# Substitutions in a minibinder against a Patulibacter FMN reductase

The target was the NADPH-dependent FMN reductase from Patulibacter.

Target sequence: MLRIQVLLASTRSKRFGERAAAWAMDRLDRRDDLRAELVDLREHPLPLYDLAVAPAHAGRTYPDDATAAWAGLVDGADGYVVVTPEYNHGYPAALKNALDHVSVELQRKPVAFVGYGGVGGARAVEQLRQVAVELEMAPLRHAVHVLPDLLVPALKAAAFDVEMLAPLDPKLDRLAADLVWWASALQTARAGT

Starting binder sequence: MSDDYSGYFNVDGPFGRELLRLLKEYDKLSSEESDEAVLKKFTRKQRNYLKIARILKRDNEEQ

In silico complex, binder last:
């Protein structure tokens, strides 16, 4: 059974990310071919990156318990869905910092994206694809972009329901099917090395 | 159960009804046991729903 982490990347108060993550978790975890786990970056604070030895060369040795716990957490997944806003044309600084603390734990694993915002997080997602390539991950073609026509009503609602994002269900289903294919192939390849 | 979750998510849809059902069951059990012991009584999917409910509640309380 493939273990997929849904990474809630925003750490700001009063954010849409929780609602997008709830929708993604509800849809993904109904599948029989993966097990979804929500990972909220707010619950895993890390110091600003300052490692003397780059993670790629660290031999899984980490300077503090928070970094070690984070590395162990992400190492346990077969693939990832990053739920991200766009901050100043980029992705959140906390996500960059979290990614900078690890290396081999992410290698040879696929990553897919759920972006949201005025342009659906498109610029943040494209920057993350370049980071994923450097981390030797497989960034996937199919993404979900939550645009203002769905984002604004879902954010303003007093009582959120995943049905508010239901028009995007087919895109999430396509993303999930692709993610399962890649995660399964890469899990087999990692076991053979 | 004294908590009203209708301000955090739509309790009348299938998503909200399941969240509410699990929150009530969790609250009932948690009066007598540790969180770890209670969570072991739920399936993985049910624990995910409880986590979803908590993040949705936190988001509303911060507004």
């Amino acid at each position: 059974m493939l273990r997929i982490q849904v990474l809630l990347a925003s750490t700001r108060s009063k954010r849409f990310g929780e609602r997008a993550a709830a929708w993604a978790m509800d849809r993904l975890d109904r599948r029989d071919d993966l097990r979804a786990e929500l990972v909220d970056l707010r619950e895993h604070p890390l110091p600003l990156y300052d490692l003397a030895v780059a993670p790629a060369h660290a031999g899984r040795t980490y300077p503090d318990d928070a970094t070690a716990a984070w590395a162990g957490l992400v190492d346990g997944a077969d693939g990832y869905v990053v739920v991200t806003p766009e901050y100043n044309h980029g992705y959140p600084a906390a996500l960059k910092n979290a990614l900078d603390h690890v290396s081999v734990e992410l290698q040879r694993k696929p990553v897919a994206f759920v972006g949201y915002g005025g342009v659906g997080g498109a610029r943040a997602v494209e920057q993350l694809r370049q980071v994923a390539v450097e981390l030797e991950m497989a960034p996937l073609r199919h993404a979900v972009h939550v645009l203002p026509d769905l984002l604004v009503p879902a954010l303003k609602a007093a009582a959120f329901d995943v049905e508010m994002l239901a028009p995007l269900d087919p895109k999430l289903d396509r993303l999930a099917a692709d993610l399962v294919w890649w995660a399964s192939a890469l899990q087999t390849a990692r076991a053979g090395t | 159960m004294s908590d009203d979750y209708s301000g955090y998510f739509n309790v009348d849809g299938p998503f909200g009804r399941e969240l509410l059902r699990l929150l009530k069951e969790y609250d009932k059990l948690s009066s007598e046991e540790s969180d770890e012991a209670v969570l072991k009584k739920f399936t993985r999917k049910q624990r995910n729903y409880l986590k979803i409910a908590r993040i949705l509640k936190r988001d509303n309380e911060e507004q």

All structures and effects on binding described here came from computational prediction, and none was measured in a laboratory.

## Helix 1, the tail and the face of helix 3

The first round combined F15L and Q63M. In the binder's helix 1, Phe15 rested against target Asp26 and Val162, while the terminal Gln63 touched target Lys14. Set against the starting design, the variant was predicted to be far inferior. It had no reliable placement on the target, so new contacts could not be read. Leucine may have been a poor replacement for the aromatic ring, but the two substitutions were not separated.

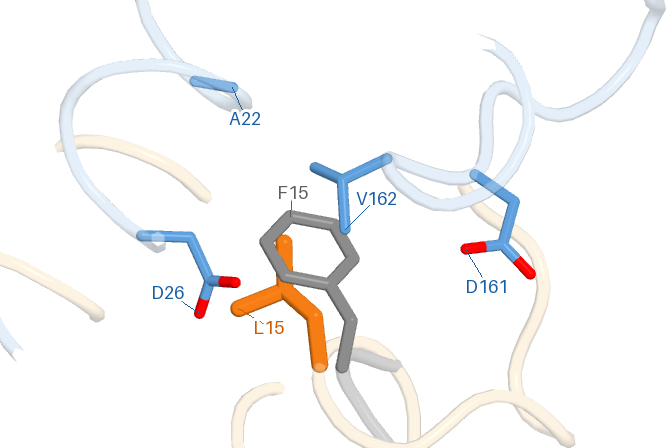
F15L near target Ala22, Asp26 and Val162, with the old side chain in gray, the new one in orange and target residues in blue. Throughout, dashed lines are the polar contacts of just the one model drawn; the text counts only contacts that most of the models share.

Next came R44M and K51P in helix 3. Binder Arg44 formed a salt bridge with target Asp29, hydrogen-bonded to the Ala36 backbone and lay against the like-charged Arg35. Binder Lys51 touched target Leu38 and bonded to its backbone. The variant was expected to bind far less avidly than the starting design, and its position was uncertain. Proline, which lacks the amide hydrogen that a helix relies on, was the likelier cause, though this was not isolated.

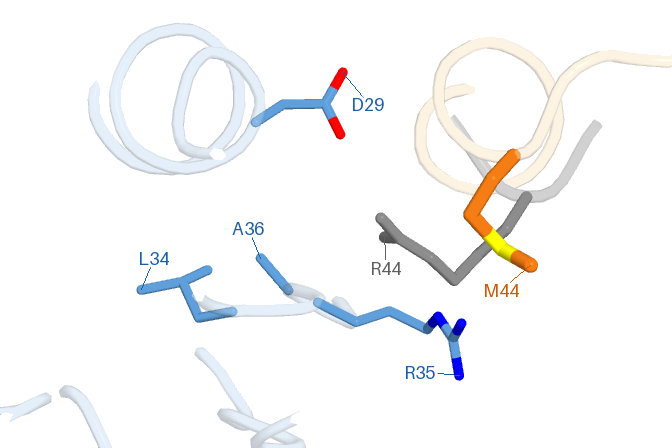
R44M beside target Asp29, Arg35 and Ala36.

I52A shortened a helix 3 side chain that sat against target Ala22 and Met25. This variant was dropped, with much worse predicted binding. No dependable complex emerged. Alanine's methyl group probably could not cover this nonpolar patch on the target helix as isoleucine had.

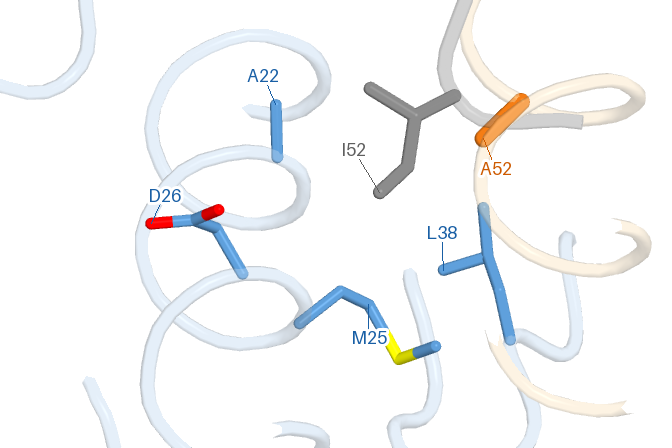
I52A laid onto the earlier design's pose, near target Ala22, Met25 and Leu38.

The following round paired R44F with D59S, both in helix 3. Binder Arg44 still contacted target Asp29, Arg35 and Ala36. Binder Asp59 formed a salt bridge with target Arg19 and bonded to the Arg15 backbone, but also pressed against the target's acidic Glu18. Predicted binding after these substitutions was stronger, and the variant became the working design.

The binder shifted on the target. Its Phe44 lay against target Arg35 and Ala36, and its Ser59 hydrogen-bonded to target Glu18 and, through its backbone, to Lys14. Elsewhere, binder Ile55 gained contact with target Asp40, while binder Asn48 lost a bond to target Asp29. Each substitution removed a pairing of like charges, which may have outweighed the lost salt bridges, but neither could be credited alone.

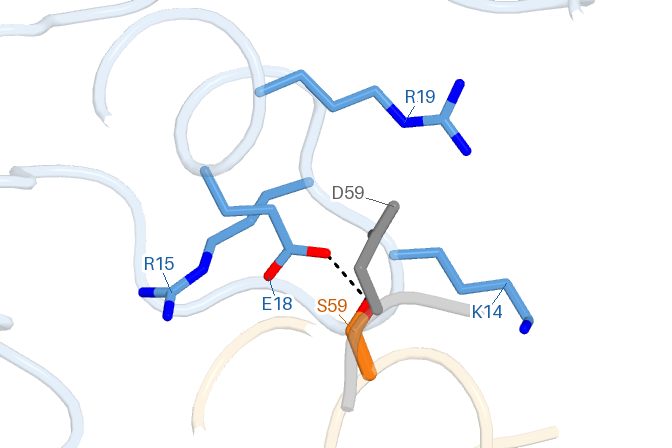
D59S among target Lys14, Arg15, Glu18 and Arg19.

## The target's strand and the flanking loops

N48M and E62Q were then applied together. In helix 3, binder Asn48 touched target Met25 and hydrogen-bonded to the backbone of Ala36 in a target strand. In the tail, binder Glu62 formed a salt bridge with target Arg42, touched Ser13 and bonded to Lys14. The pair yielded a far looser binder in the prediction, with no trustworthy bound arrangement. Methionine could not supply the amide's hydrogen bond and glutamine lacked the charge for a salt bridge, so either loss might have mattered.

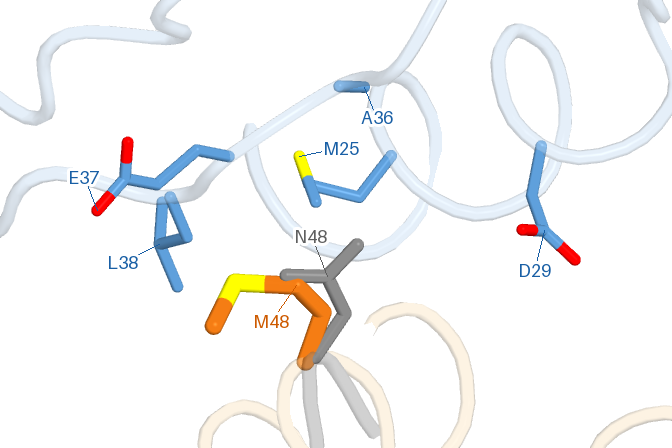
N48M near target Met25, Ala36, Glu37 and Leu38.

D12K reversed a charge in a binder loop, where Asp12 shared a backbone-to-backbone hydrogen bond with target Phe160. With D12K, the modelled binder appeared to hold about as tightly, and the working design kept Asp12. Lys12 preserved the bond and added contact with target Ala159 and Asp161. A backbone bond can tolerate different side chains, and the extra contacts apparently brought little net benefit.

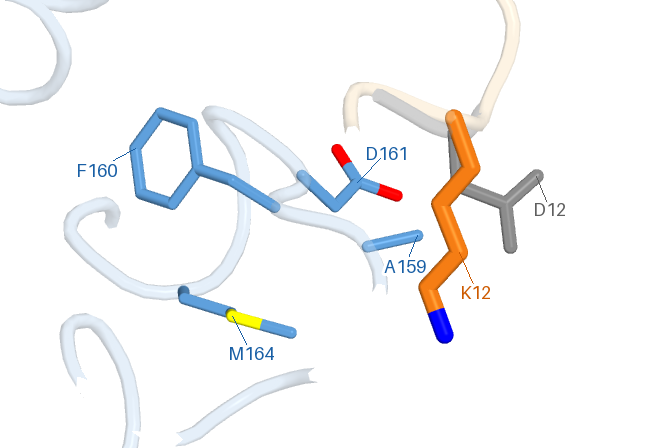
D12K beside target Ala159, Phe160 and Asp161.

N48Q lengthened by one methylene the binder amide that met target Met25 and the Ala36 backbone. Compared with the working design, its computed binding was superior, and it was carried forward. Gln48 still touched target Met25, reached Glu37 and now bonded to the Leu38 backbone. Nearby, target Asp29 gained a salt bridge from binder Lys45 and a hydrogen bond from binder Tyr49. Glutamine probably suited the strand by combining reach with hydrogen bonding, whereas the earlier methionine had offered only reach.

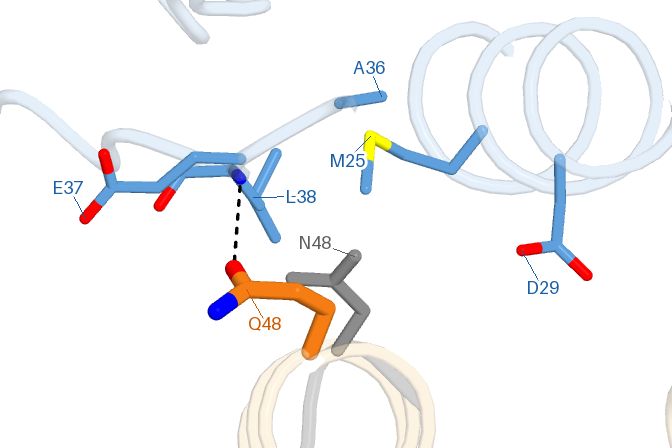
N48Q with target Met25, Asp29, Ala36, Glu37 and Leu38.

Q48P then replaced that same glutamine, with its contacts to target Met25, Glu37 and Leu38. The variant was predicted to bind much less avidly than the working design and was set aside. It could not be placed with confidence. Proline likely distorted helix 3 as well as removing the side chain's bond to the strand.

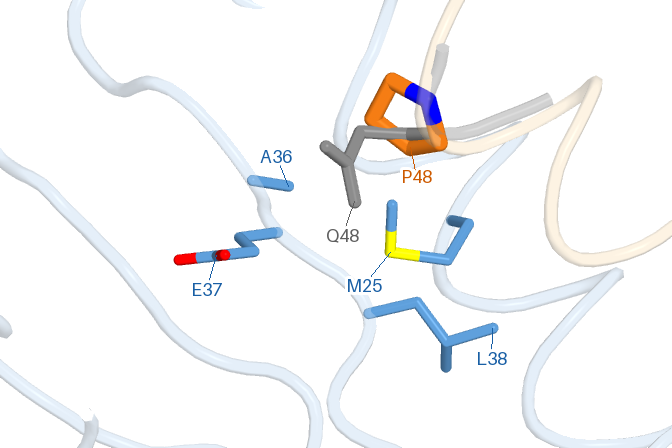
Q48P laid onto the earlier design's pose, near target Met25, Glu37 and Leu38.

## Side chains along helices 1 and 3

F15H exchanged one ring for another at binder Phe15, which at this stage touched target Ala22, Asp26 and Val162. The variant was discarded because its predicted binding was far worse. His15 remained against target Asp26 and Val162 and even hydrogen-bonded to Asp26. That bond perhaps failed to repay the cost of taking a smaller, more polar ring out of water.

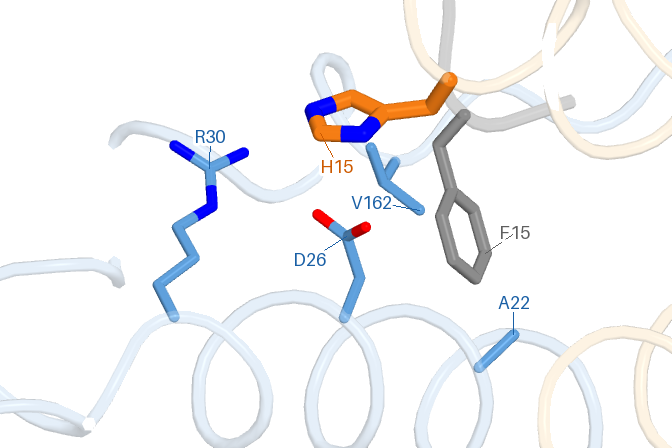
F15H near target Ala22, Asp26 and Val162.

I55V trimmed one carbon from binder Ile55, which leaned from helix 3 onto target Glu18 and Asp40. Computed binding after I55V was weaker, so isoleucine stayed. Val55 touched target Glu18 but no longer Asp40, and binder Phe15 lost contact with target Ala22. Even charged residues offer carbon atoms to pack against, and valine seemed too short to cover as much of them.

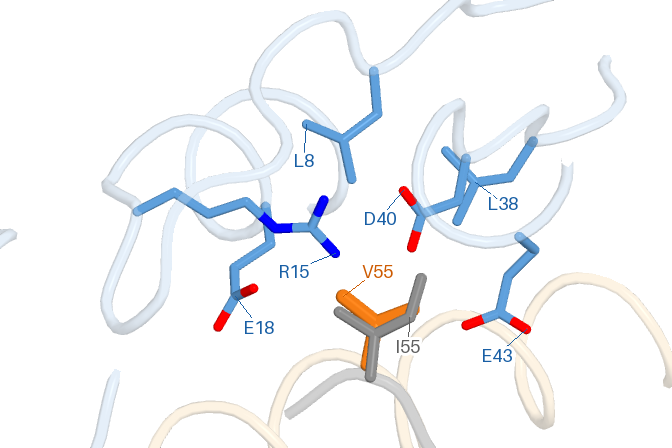
I55V facing target Glu18, Leu38 and Asp40.

E18T altered the binder's own Glu18, a helix 1 residue with no persistent target contact. The substitution yielded a binder predicted to be tighter, and it joined the working design. Thr18 made no lasting contact either, and binder Asn10 lost a backbone hydrogen bond to target Phe160. The contacts did not explain the gain.

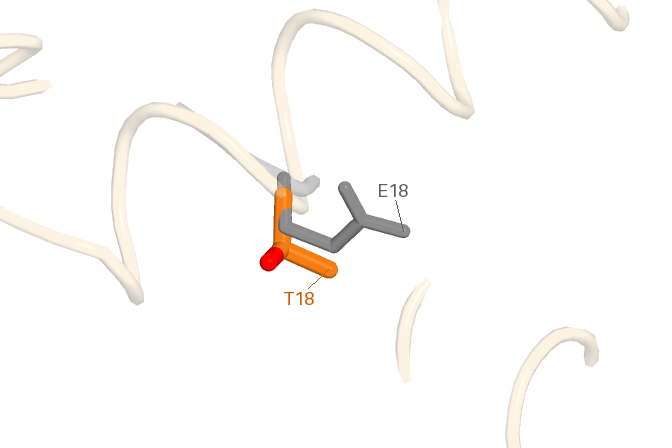
E18T on the binder, with no target residue close enough to be drawn.

The next round combined L29A and L56I. Binder Leu29 in helix 1 had no regular partner on the target, while Leu56 in helix 3 rested on target Glu18. With both substitutions, the modelled binder appeared to hold more tightly, and both were kept. Ala29 likewise had no regular partner, and Ile56 only grazed target Glu18.

Elsewhere, binder Lys51 gained a salt bridge with target Glu37, binder Arg58 settled against target Arg42, and binder Asn10 met target Ala159 while losing a hydrogen bond to Asp161. These indirect adjustments may have helped, but the contribution of each substitution remained unknown.

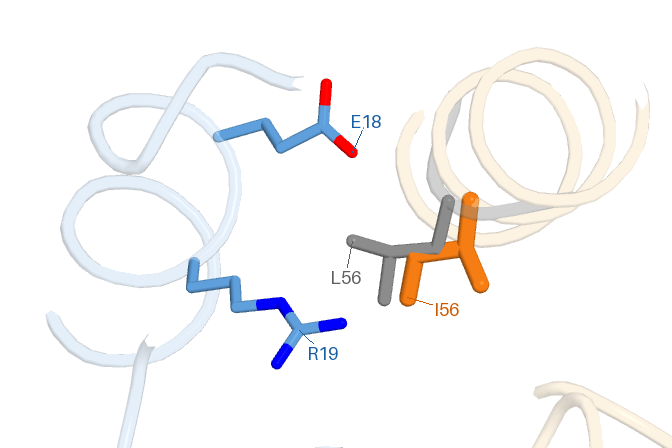
L56I beside target Glu18 and Arg19.

## The tail and the adjoining helical turn

E62R reversed the charge of binder Glu62, which paired with target Arg42 and held the target loop at Ser13 and Lys14. Set against the working design, the variant was inferior in predicted binding and was not retained. Arg62 still touched target Ser13, but the bonds to Lys14 disappeared, including the one from binder Ser59. Replacing attraction to target Arg42 with repulsion probably loosened this end of the interface.

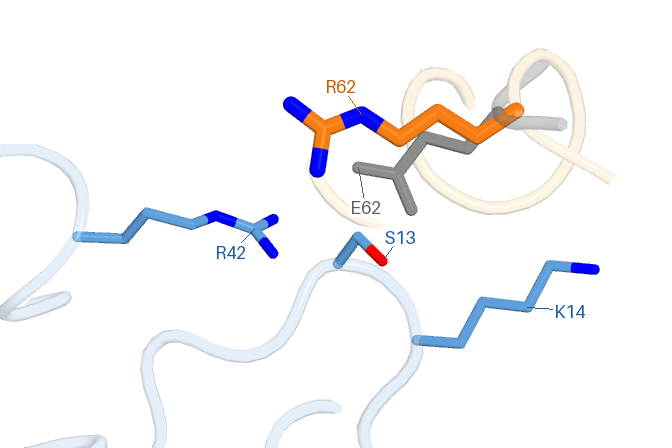
E62R near target Ser13, Lys14 and Arg42.

S59V placed a branched, nonpolar side chain where binder Ser59 hydrogen-bonded to target Glu18 and, by its backbone, to Lys14. The variant was expected to bind far less avidly, and serine remained. The binder moved, with Val59 lying against target Arg19. Although binder Arg58 gained a salt bridge with target Glu18, binder Tyr49 lost its bond to target Asp26 and binder Lys51 its bridge to target Glu37. Together with the earlier aspartate, this suggested that the site suited a small, uncharged hydrogen-bond donor.

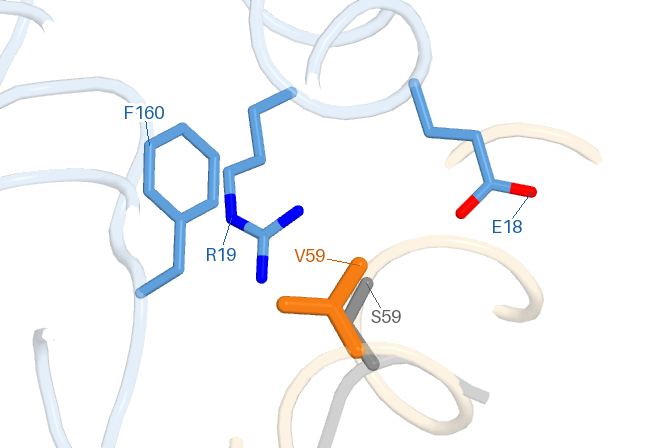
S59V with the old binder laid onto the new pose, near target Glu18, Arg19 and Phe160.

## Around target Asp26 and Asp29

F15Y and K45L came together. Binder Phe15 touched target Asp26 and Val162, while Lys45 in helix 3 engaged target Asp29 through packing, a salt bridge and a hydrogen bond to its backbone. The variant was rejected, with far worse predicted binding and no well-defined position on the target. Tyrosine's hydroxyl may have crowded its site, or leucine may have cost the polar hold on target Asp29. The round could not distinguish these explanations.

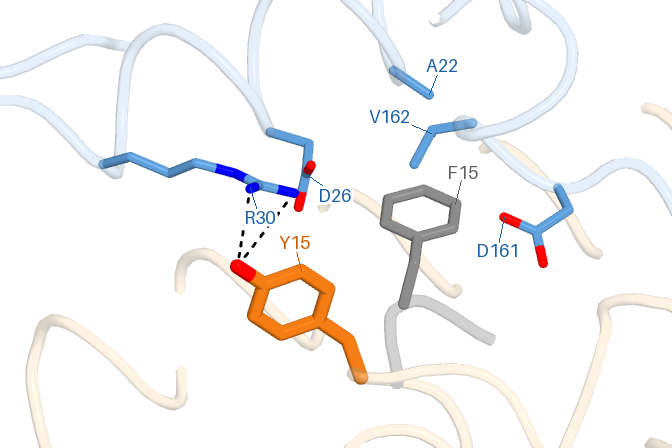
F15Y near target Ala22, Asp26, Arg30 and Val162.

## The interface as a whole

The best design carried E18T, L29A, R44F, N48Q, L56I and D59S. It was predicted to bind far better than the starting design, and its interface was modelled with confidence.

Final binder sequence: MSDDYSGYFNVDGPFGRTLLRLLKEYDKASSEESDEAVLKKFTFKQRQYLKIARIIKRSNEEQ

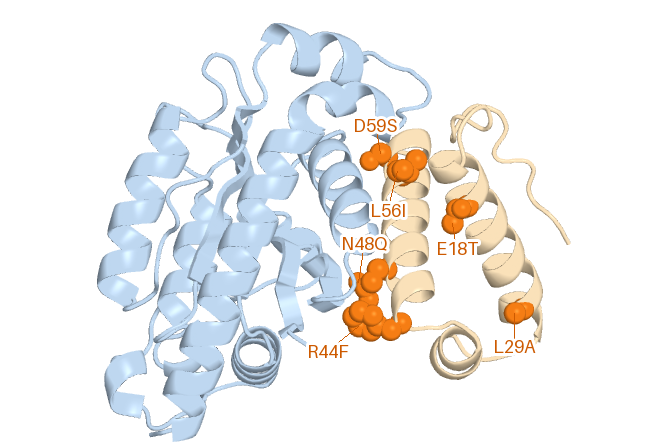
The final complex, with the target in pale blue, the binder in pale orange and the side chains that differ from the start as orange spheres.

The predictions favored an interface carried by helix 3 and supported by Phe15 from helix 1. Its packing called for substantial nonpolar side chains: binder Ile52 over target Ala22 and Met25, binder Ile55 across target Glu18 and Asp40, and binder Phe15 against target Asp26 and Val162.

Around these, the preferred polar groups matched their partners in reach and charge. Binder Gln48 and Lys51 bonded to the target strand, binder Lys45 and Tyr49 engaged the target's Asp26 and Asp29 patch, and an acidic binder residue 62 faced target Arg42. Phenylalanine at binder position 44 and serine at 59 were favored as a pair, placing neutral groups beside target Arg35 and Glu18.

The predictions argued against proline within helix 3, smaller side chains at binder positions 52 and 55, histidine at 15, valine at 59 and a positive charge at 62. An added contact was not enough by itself to improve predicted binding.